The residue that sets this site apart is a tyrosine. It belongs to the target, sits between a lysine and a phenylalanine, and offers a binder both a flat aromatic ring and a polar hydroxyl. The target is the photosystem I assembly protein Ycf3 from Prosthecochloris, and the binder is a minibinder of 78 residues. The structures were computed, and whenever I speak of binding I mean what a model predicted, not what anyone measured.

The target sequence: MSKICRLLILLLALHQLPLHASSGDARQHLASAYDLHRQGKTREAITRYTQAIAEHTGCIEAYQMRGAASHKLGQFSKAIADYSKVIELGDKYFKAAGHFNRGTAYFDKGEYNRAIEDFTEAISLDKKMTSAYMHRAIARSRAGDKSGMLEDLEEASSRGDLEARALLQGNVR
The starting binder: MEIREKLEKLSDLNKKKEFEELKKKFEEKLKELEESEGEISEEDISELRVLFPMLKSNGFFGSKEYIERVINLAKKVQ

That tyrosine is the target's Y93. In the starting design, E43, E47 and V50 on the binder's second helix packed against it. Along the first helix, L7 sat among the target's A137, I138, M149, L153 and L167, E21 hydrogen-bonded to S131, and K17 formed salt bridges with D161 and E163. The third helix laid V70, A74 and V77 over the target's L7, L11 and L14. Each round changed the working design, and the changes were kept only if they were predicted to improve it.

## Round 1: N14T and V77L

We began with N14T on helix 1 and V77L near the end of helix 3. The modelled interaction came out level with the starting design, so neither change was kept. N14 had only grazed the target's H135 and I138, while T14 packed on H135. V77 had packed on K3 and L7, but L77 held nothing steadily. The pose shifted too, and E21 lost a hydrogen bond to S131. Small gains and losses may have cancelled out.

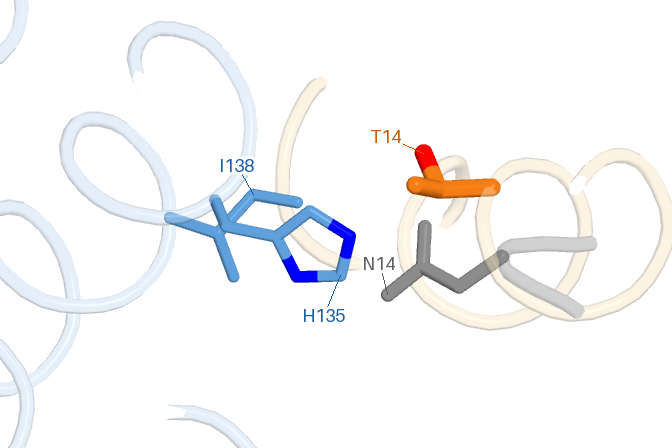
Close-up of N14T with the target's H135 and I138; the old side chain is gray, the new one orange and the target's residues blue. In every panel, a dashed line is a polar contact in that particular model; the text follows the consensus of the predictions, so the two can differ.

## Round 2: S46H, S57M and V77M

This round put S46H and S57M on helix 2 and V77M on helix 3. Predicted affinity fell a long way, and the working design stayed put. S46 had hydrogen-bonded to the target's D91. S57 had packed on H37 and paired backbone to backbone with R38, and V77 had touched K3 and L7. With the changes, the model gave no placement we could trust, so the new contacts can't be read. Methionine's bulk at 57 may have been one strain, but the three changes were never separated.

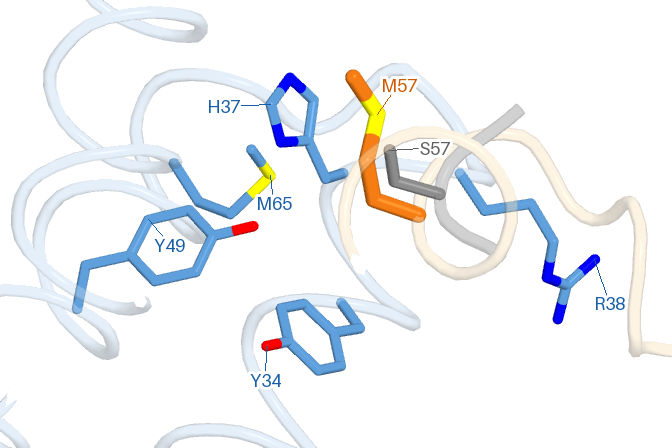
Close-up of S57M with the target's Y34, H37, R38, Y49 and M65.

## Round 3: N14D, E18D and E21I

All three changes, N14D, E18D and E21I, sat on helix 1. The variant was predicted to bind about as well as the working design, which was left unchanged. D14 still only brushed the target, at M134, H135 and I138. D18 gave up packing on F100 but hydrogen-bonded to both S131 and H135. I21 lost E21's hydrogen bonds and merely skimmed S131. The pose moved, and V70 picked up L11. The new bond from D18 may have partly covered for those lost at 21.

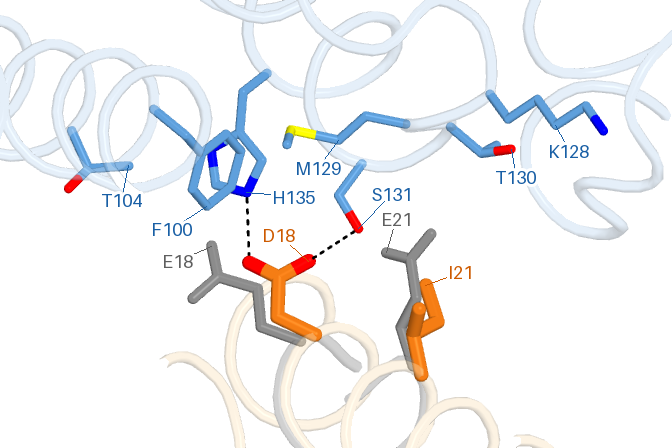
Close-up of E18D and E21I with the target's F100, T104, K128, M129, T130, S131 and H135.

## Round 4: K56A, S57G and E65I

Here K56A and S57G on helix 2 came with E65I on helix 3. The variant scored below the working design in the model and was dropped. K56 had packed on the target's Y34, and S57 had held H37 and the backbone of R38. E65 had no steady contact to lose. The predicted placement was again too uncertain to show what replaced them. Alanine, much shorter than lysine, probably covered less of Y34, though its share of the loss is unknown.

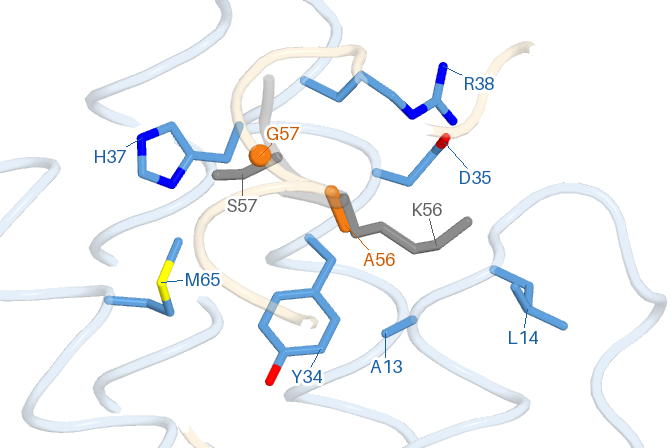
Close-up of S57G and K56A with the target's A13, L14, Y34, D35, H37, R38 and M65.

## Round 5: V50A and V77I

V50A, on helix 2 facing the aromatic pair, was joined by V77I on helix 3. Together they were predicted to bind better, and both entered the working design. A50 kept everything V50 had: packing on the target's Y93 and F94, and a hydrogen bond from its own backbone to Q64. I77 lost the steady contact with K3 and L7. Elsewhere, L13 gained E163, E21 gained M129 and L48 gained L14. The smaller alanine may simply have fitted better beside the two rings, but we can't split the credit.

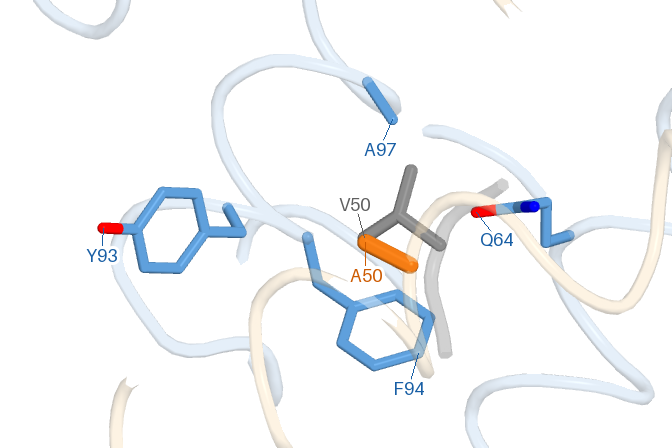
Close-up of V50A with the target's Q64, Y93, F94 and A97.

## Round 6: R4Y and E43R

R4Y sat on helix 1 and E43R on helix 2. The modelled interaction got weaker, so both were discarded. R4 had packed on K146 and M149 with its positive charge close to K146's; Y4 removed that clash and packed on S141 and M149. E43 had hydrogen-bonded to Y93 and packed on it, but R43 hardly made contact. L7 also lost A137. The arginine probably suited this spot poorly, since the target's K92 is already positive next door.

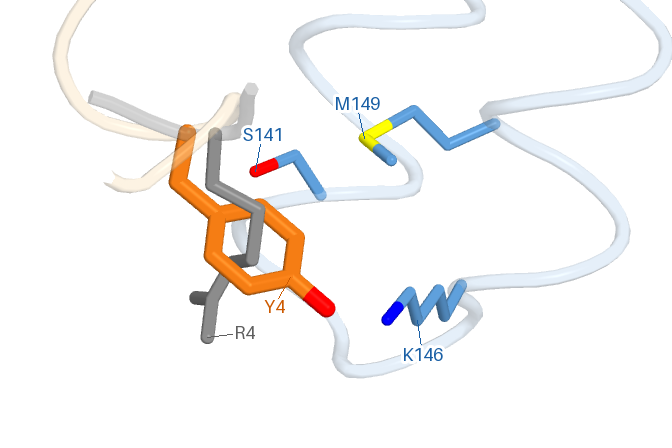
Close-up of R4Y with the target's S141, K146 and M149.

## Round 7: L7G, E21I and E35L

Helix 1 took all three changes: L7G, E21I and E35L. Predicted affinity dropped steeply, and the working design was retained. The binder's L7 had packed on A137, I138, M149, L153 and L167. E21 had packed on M129, and its side chain had bonded to S131 and to the backbones of T130 and S131. E35 had touched nothing steadily. No reliable pose came back. Glycine has no side chain to fill that greasy pocket, which is a likely cause, though not an isolated one.

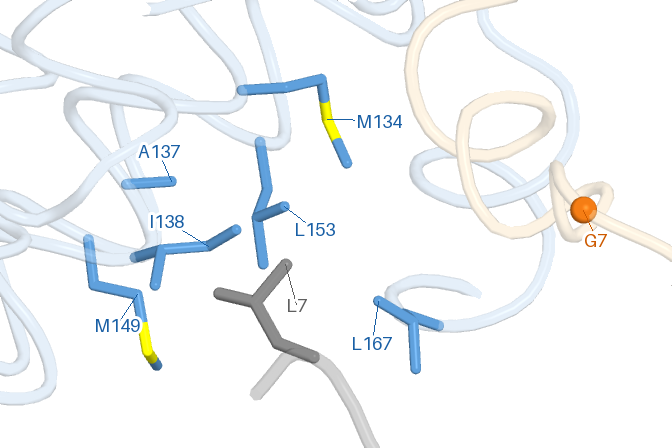
Close-up of L7G, laid onto the earlier design's pose, with the target's M134, A137, I138, M149, L153 and L167.

## Round 8: K25E and P53D

K25E reversed a charge on helix 1, and P53D added one on helix 2. The variant was predicted to bind far worse, and we went on without it. K25 had made a salt bridge with the target's D126, while P53 had packed on Y34, E61 and M65. The model could not place the variant with confidence. Both changes brought negative charge toward a negative target residue, D126 or E61, and that repulsion probably hurt.

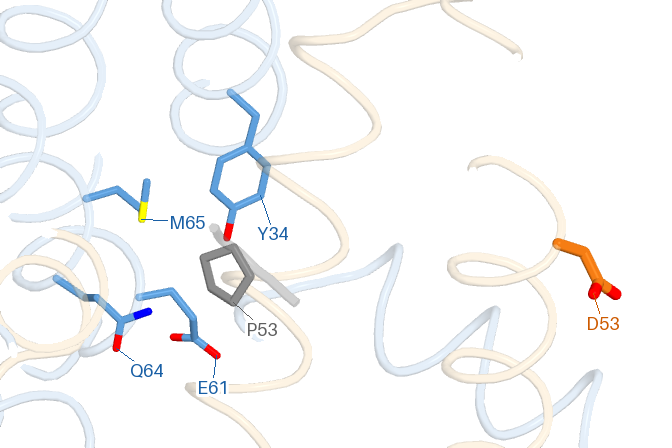
Close-up of P53D, laid onto the earlier design's pose, with the target's Y34, E61, Q64 and M65.

## Round 9: E8D, E21R and E35D

Three more helix 1 changes followed: E8D, E21R and E35D. The result scored below the working design in the model, and none was kept. D8 held its salt bridge with R142 but lost the hydrogen bond to S141. R21 still bonded to S131 but gave up M129 and the backbones of T130 and S131. D35, like E35, touched nothing steadily. N14 gained H135, K15 a salt bridge with D108, and E18 a bond to S131. The lost hydrogen bonds seem to have outweighed those gains.

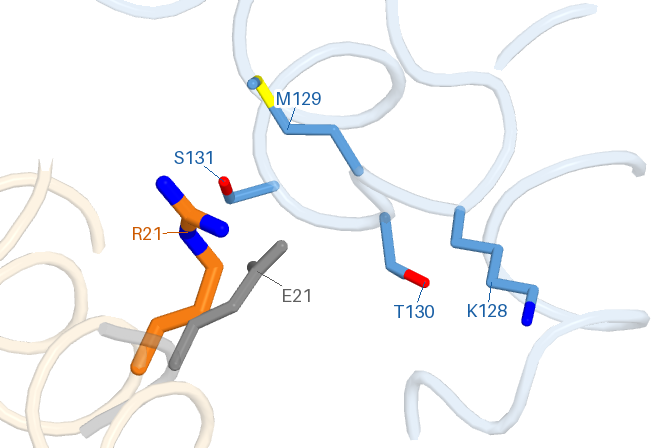
Close-up of E21R with the target's K128, M129, T130 and S131.

## Round 10: E21D and S46E

E21D shortened an acid on helix 1, and S46E added one on helix 2. Predicted affinity fell sharply, leaving the working design in place. E21 had bonded to S131 and to the backbones of T130 and S131, while S46 had hydrogen-bonded to D91. What the new residues did is unclear, because the pose was not dependable. E46 would have set a negative charge beside negative D91, a plausible penalty, but the shorter D21 may share the blame.

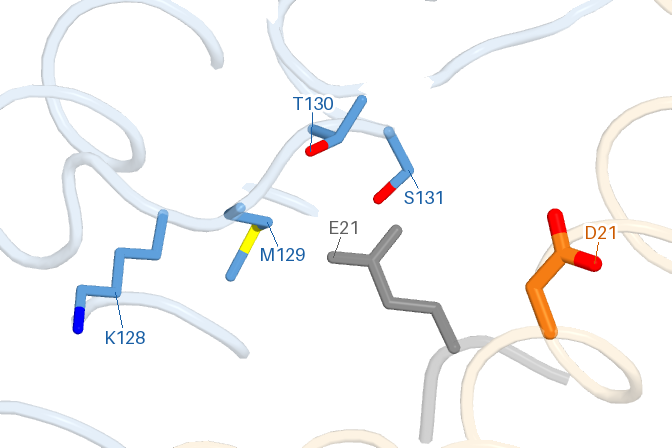
Close-up of E21D with the target's K128, M129, T130 and S131.

## Round 11: S36T and A50E

S36T lay in the loop after helix 1, and A50E faced the aromatic pair. The modelled interaction became much weaker, and the pair was rejected. S36 had no steady contact, whereas A50 had packed on Y93 and F94 and bonded to Q64 through its backbone. No trustworthy pose emerged. Suspicion falls on the larger, charged glutamate against those two rings, though the changes weren't tested apart.

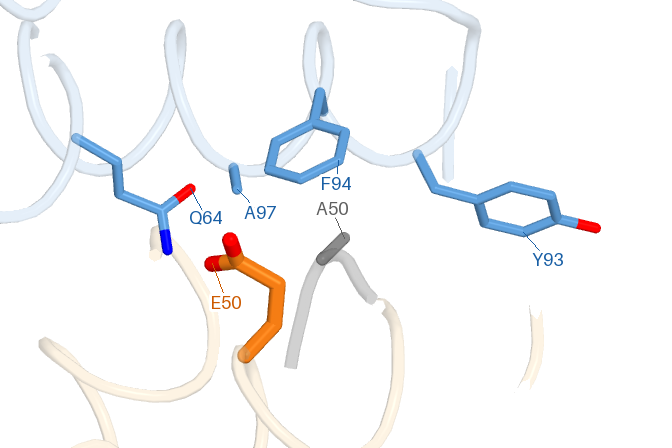
Close-up of A50E, laid onto the earlier design's pose, with the target's Q64, Y93, F94 and A97.

## Round 12: K6M, L13A and K17E

K6M, L13A and K17E all fell on helix 1. The variant was predicted to bind far worse, and the working design carried on as before. K6 had packed on the target's L167, L13 on E163, and K17 had formed salt bridges with D161 and E163. The model lost its confidence in the placement. K17E swapped attraction for repulsion at two acids, which likely contributed.

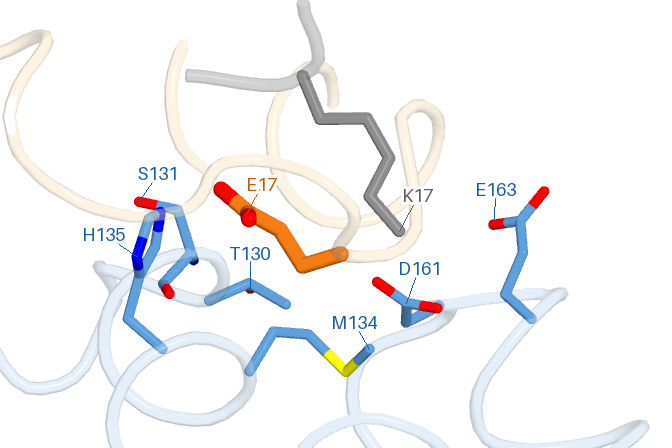
Close-up of K17E, laid onto the earlier design's pose, with the target's T130, S131, M134, H135, D161 and E163.

## Round 13: F52L, N58R and I67Q

F52L and N58R on helix 2 came with I67Q on helix 3. This trio scored above the working design in the model, and all three were carried forward. L52 packed on A13 as well as L14, which F52 had already touched. R58 hydrogen-bonded to N101, where N58 had only skimmed R38. I67 had packed on H15, but Q67 just brushed L14. N14, E18 and P53 gained M134, S131 and Q64, while L48 lost L14, P53 lost Y34 and A50 lost its backbone bond to Q64. Arginine's longer reach may have helped.

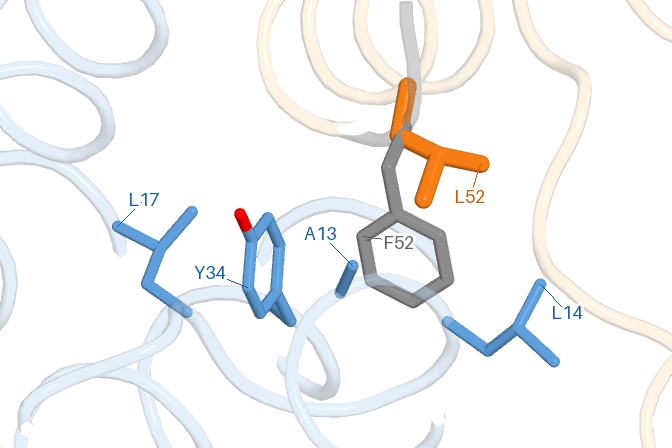
Close-up of F52L with the target's A13, L14, L17 and Y34.

## Round 14: E43L, L48E and A50K

E43L, L48E and A50K all changed helix 2. Predicted affinity fell heavily, and the three were set aside. E43 had made a salt bridge with K92 and both bonded to and packed on Y93. L48 had grazed L10, and A50 had packed on Y93 and F94. No pose was firm enough to interpret. Leucine at 43 left K92 without its charge partner, a probable part of the loss.

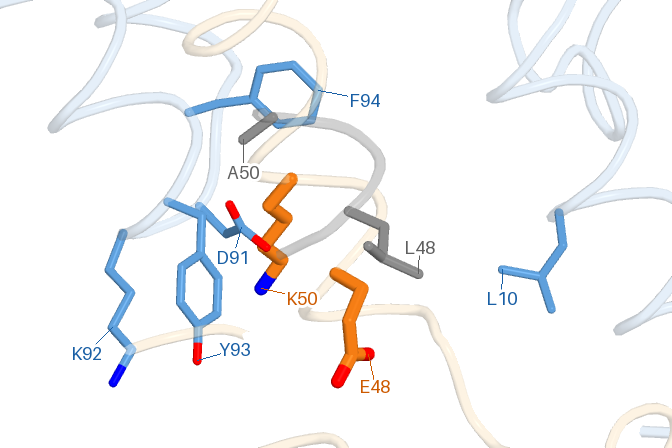
Close-up of A50K and L48E, laid onto the earlier design's pose, with the target's L10, D91, K92, Y93 and F94.

## Round 15: P53N and K56I

P53N and K56I were neighbors on helix 2. The variant was predicted to bind better, and both joined the working design. N53 hydrogen-bonded to Y34 and still packed on E61 and M65, though it let go of Q64. I56 kept Y34 and M65 and added A13. Farther off, I40's backbone bonded to K3, and E42 and I45 packed on it; N14 lost M134, and E18 lost its bond to H135. Asparagine's side chain can hydrogen-bond where proline's cannot, which may explain part of the gain.

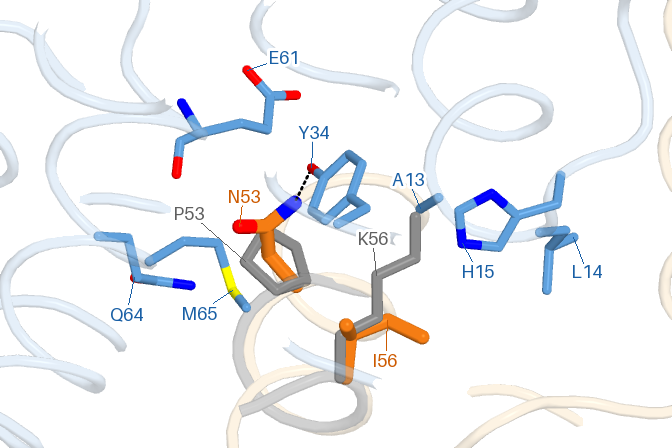
Close-up of K56I and P53N with the target's A13, L14, H15, Y34, E61, Q64 and M65.

## Round 16: E21L and Q67I

E21L on helix 1 was paired with Q67I on helix 3. The modelled interaction weakened severely, and neither change was adopted. L21 only skimmed S131, losing the hydrogen bonds to S131 and to the backbones of T130 and S131. I67 packed on L14 and Q16, which Q67 had merely brushed along with L11. Leucine cannot replace those side-chain hydrogen bonds, so position 21 is the likelier culprit, but the two were not separated.

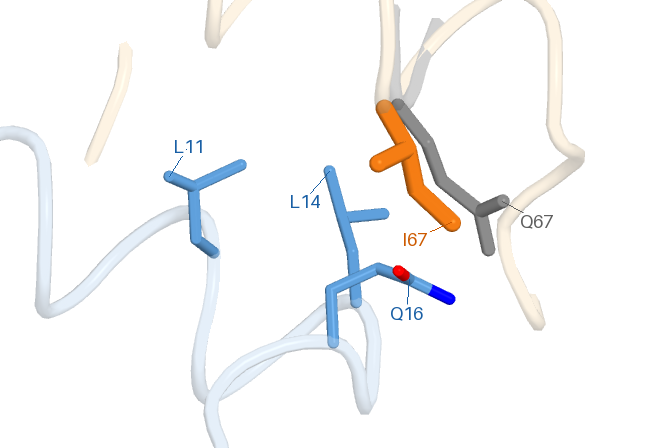
Close-up of Q67I with the target's L11, L14 and Q16.

## Where the design ended

The best design overall was the one from round 15, with V50A, F52L, P53N, K56I, N58R, I67Q and V77I. Its predicted affinity was far above the start's. Its sequence: MEIREKLEKLSDLNKKKEFEELKKKFEEKLKELEESEGEISEEDISELRALLNMLISRGFFGSKEYQERVINLAKKIQ

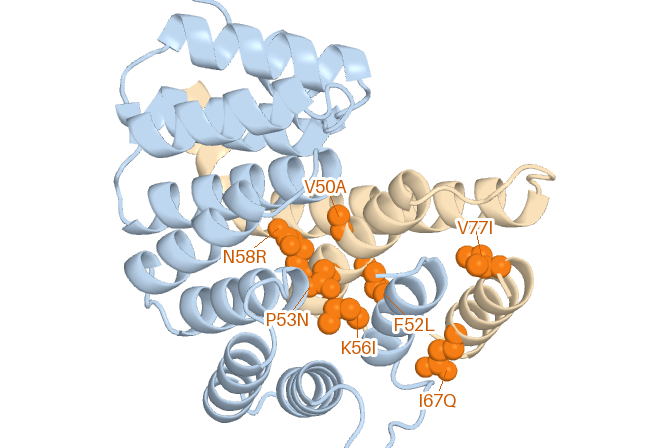
The whole final complex, with the target in pale blue, the binder in pale orange, and the side chains that differ from the start as orange spheres.

## What this target wants

The predictions favored a greasy residue at binder position 7, filling the space among A137, I138, M149, L153 and L167. At 21 they favored glutamate, bonded to T130 and S131. Isoleucine there came out level once, but every other round that changed 21 fell.

Around Y93, they favored a small residue at 50, where both charged replacements came in rounds that fell far, and glutamate at 43, which also pairs with K92. Serine at 46 suited D91. Opposite charges mattered as well: lysine at 17 for D161 and E163, lysine at 25 for D126, and an acid at 8 for R142.

Over A13, L14, Y34 and M65, the best design used leucine at 52, asparagine at 53 and isoleucine at 56, with arginine at 58 reaching N101. Serine at 57 was best left alone. Glutamine at 67 and isoleucine at 77 came in with improvements, but their own shares are unknown.

The things to avoid were like charges facing each other, bulk or charge against the aromatic pair, and the loss of side-chain hydrogen bonds at 21. Most changes were tested in company, so these are leanings rather than rules, and whether any of these designs truly binds is still unknown.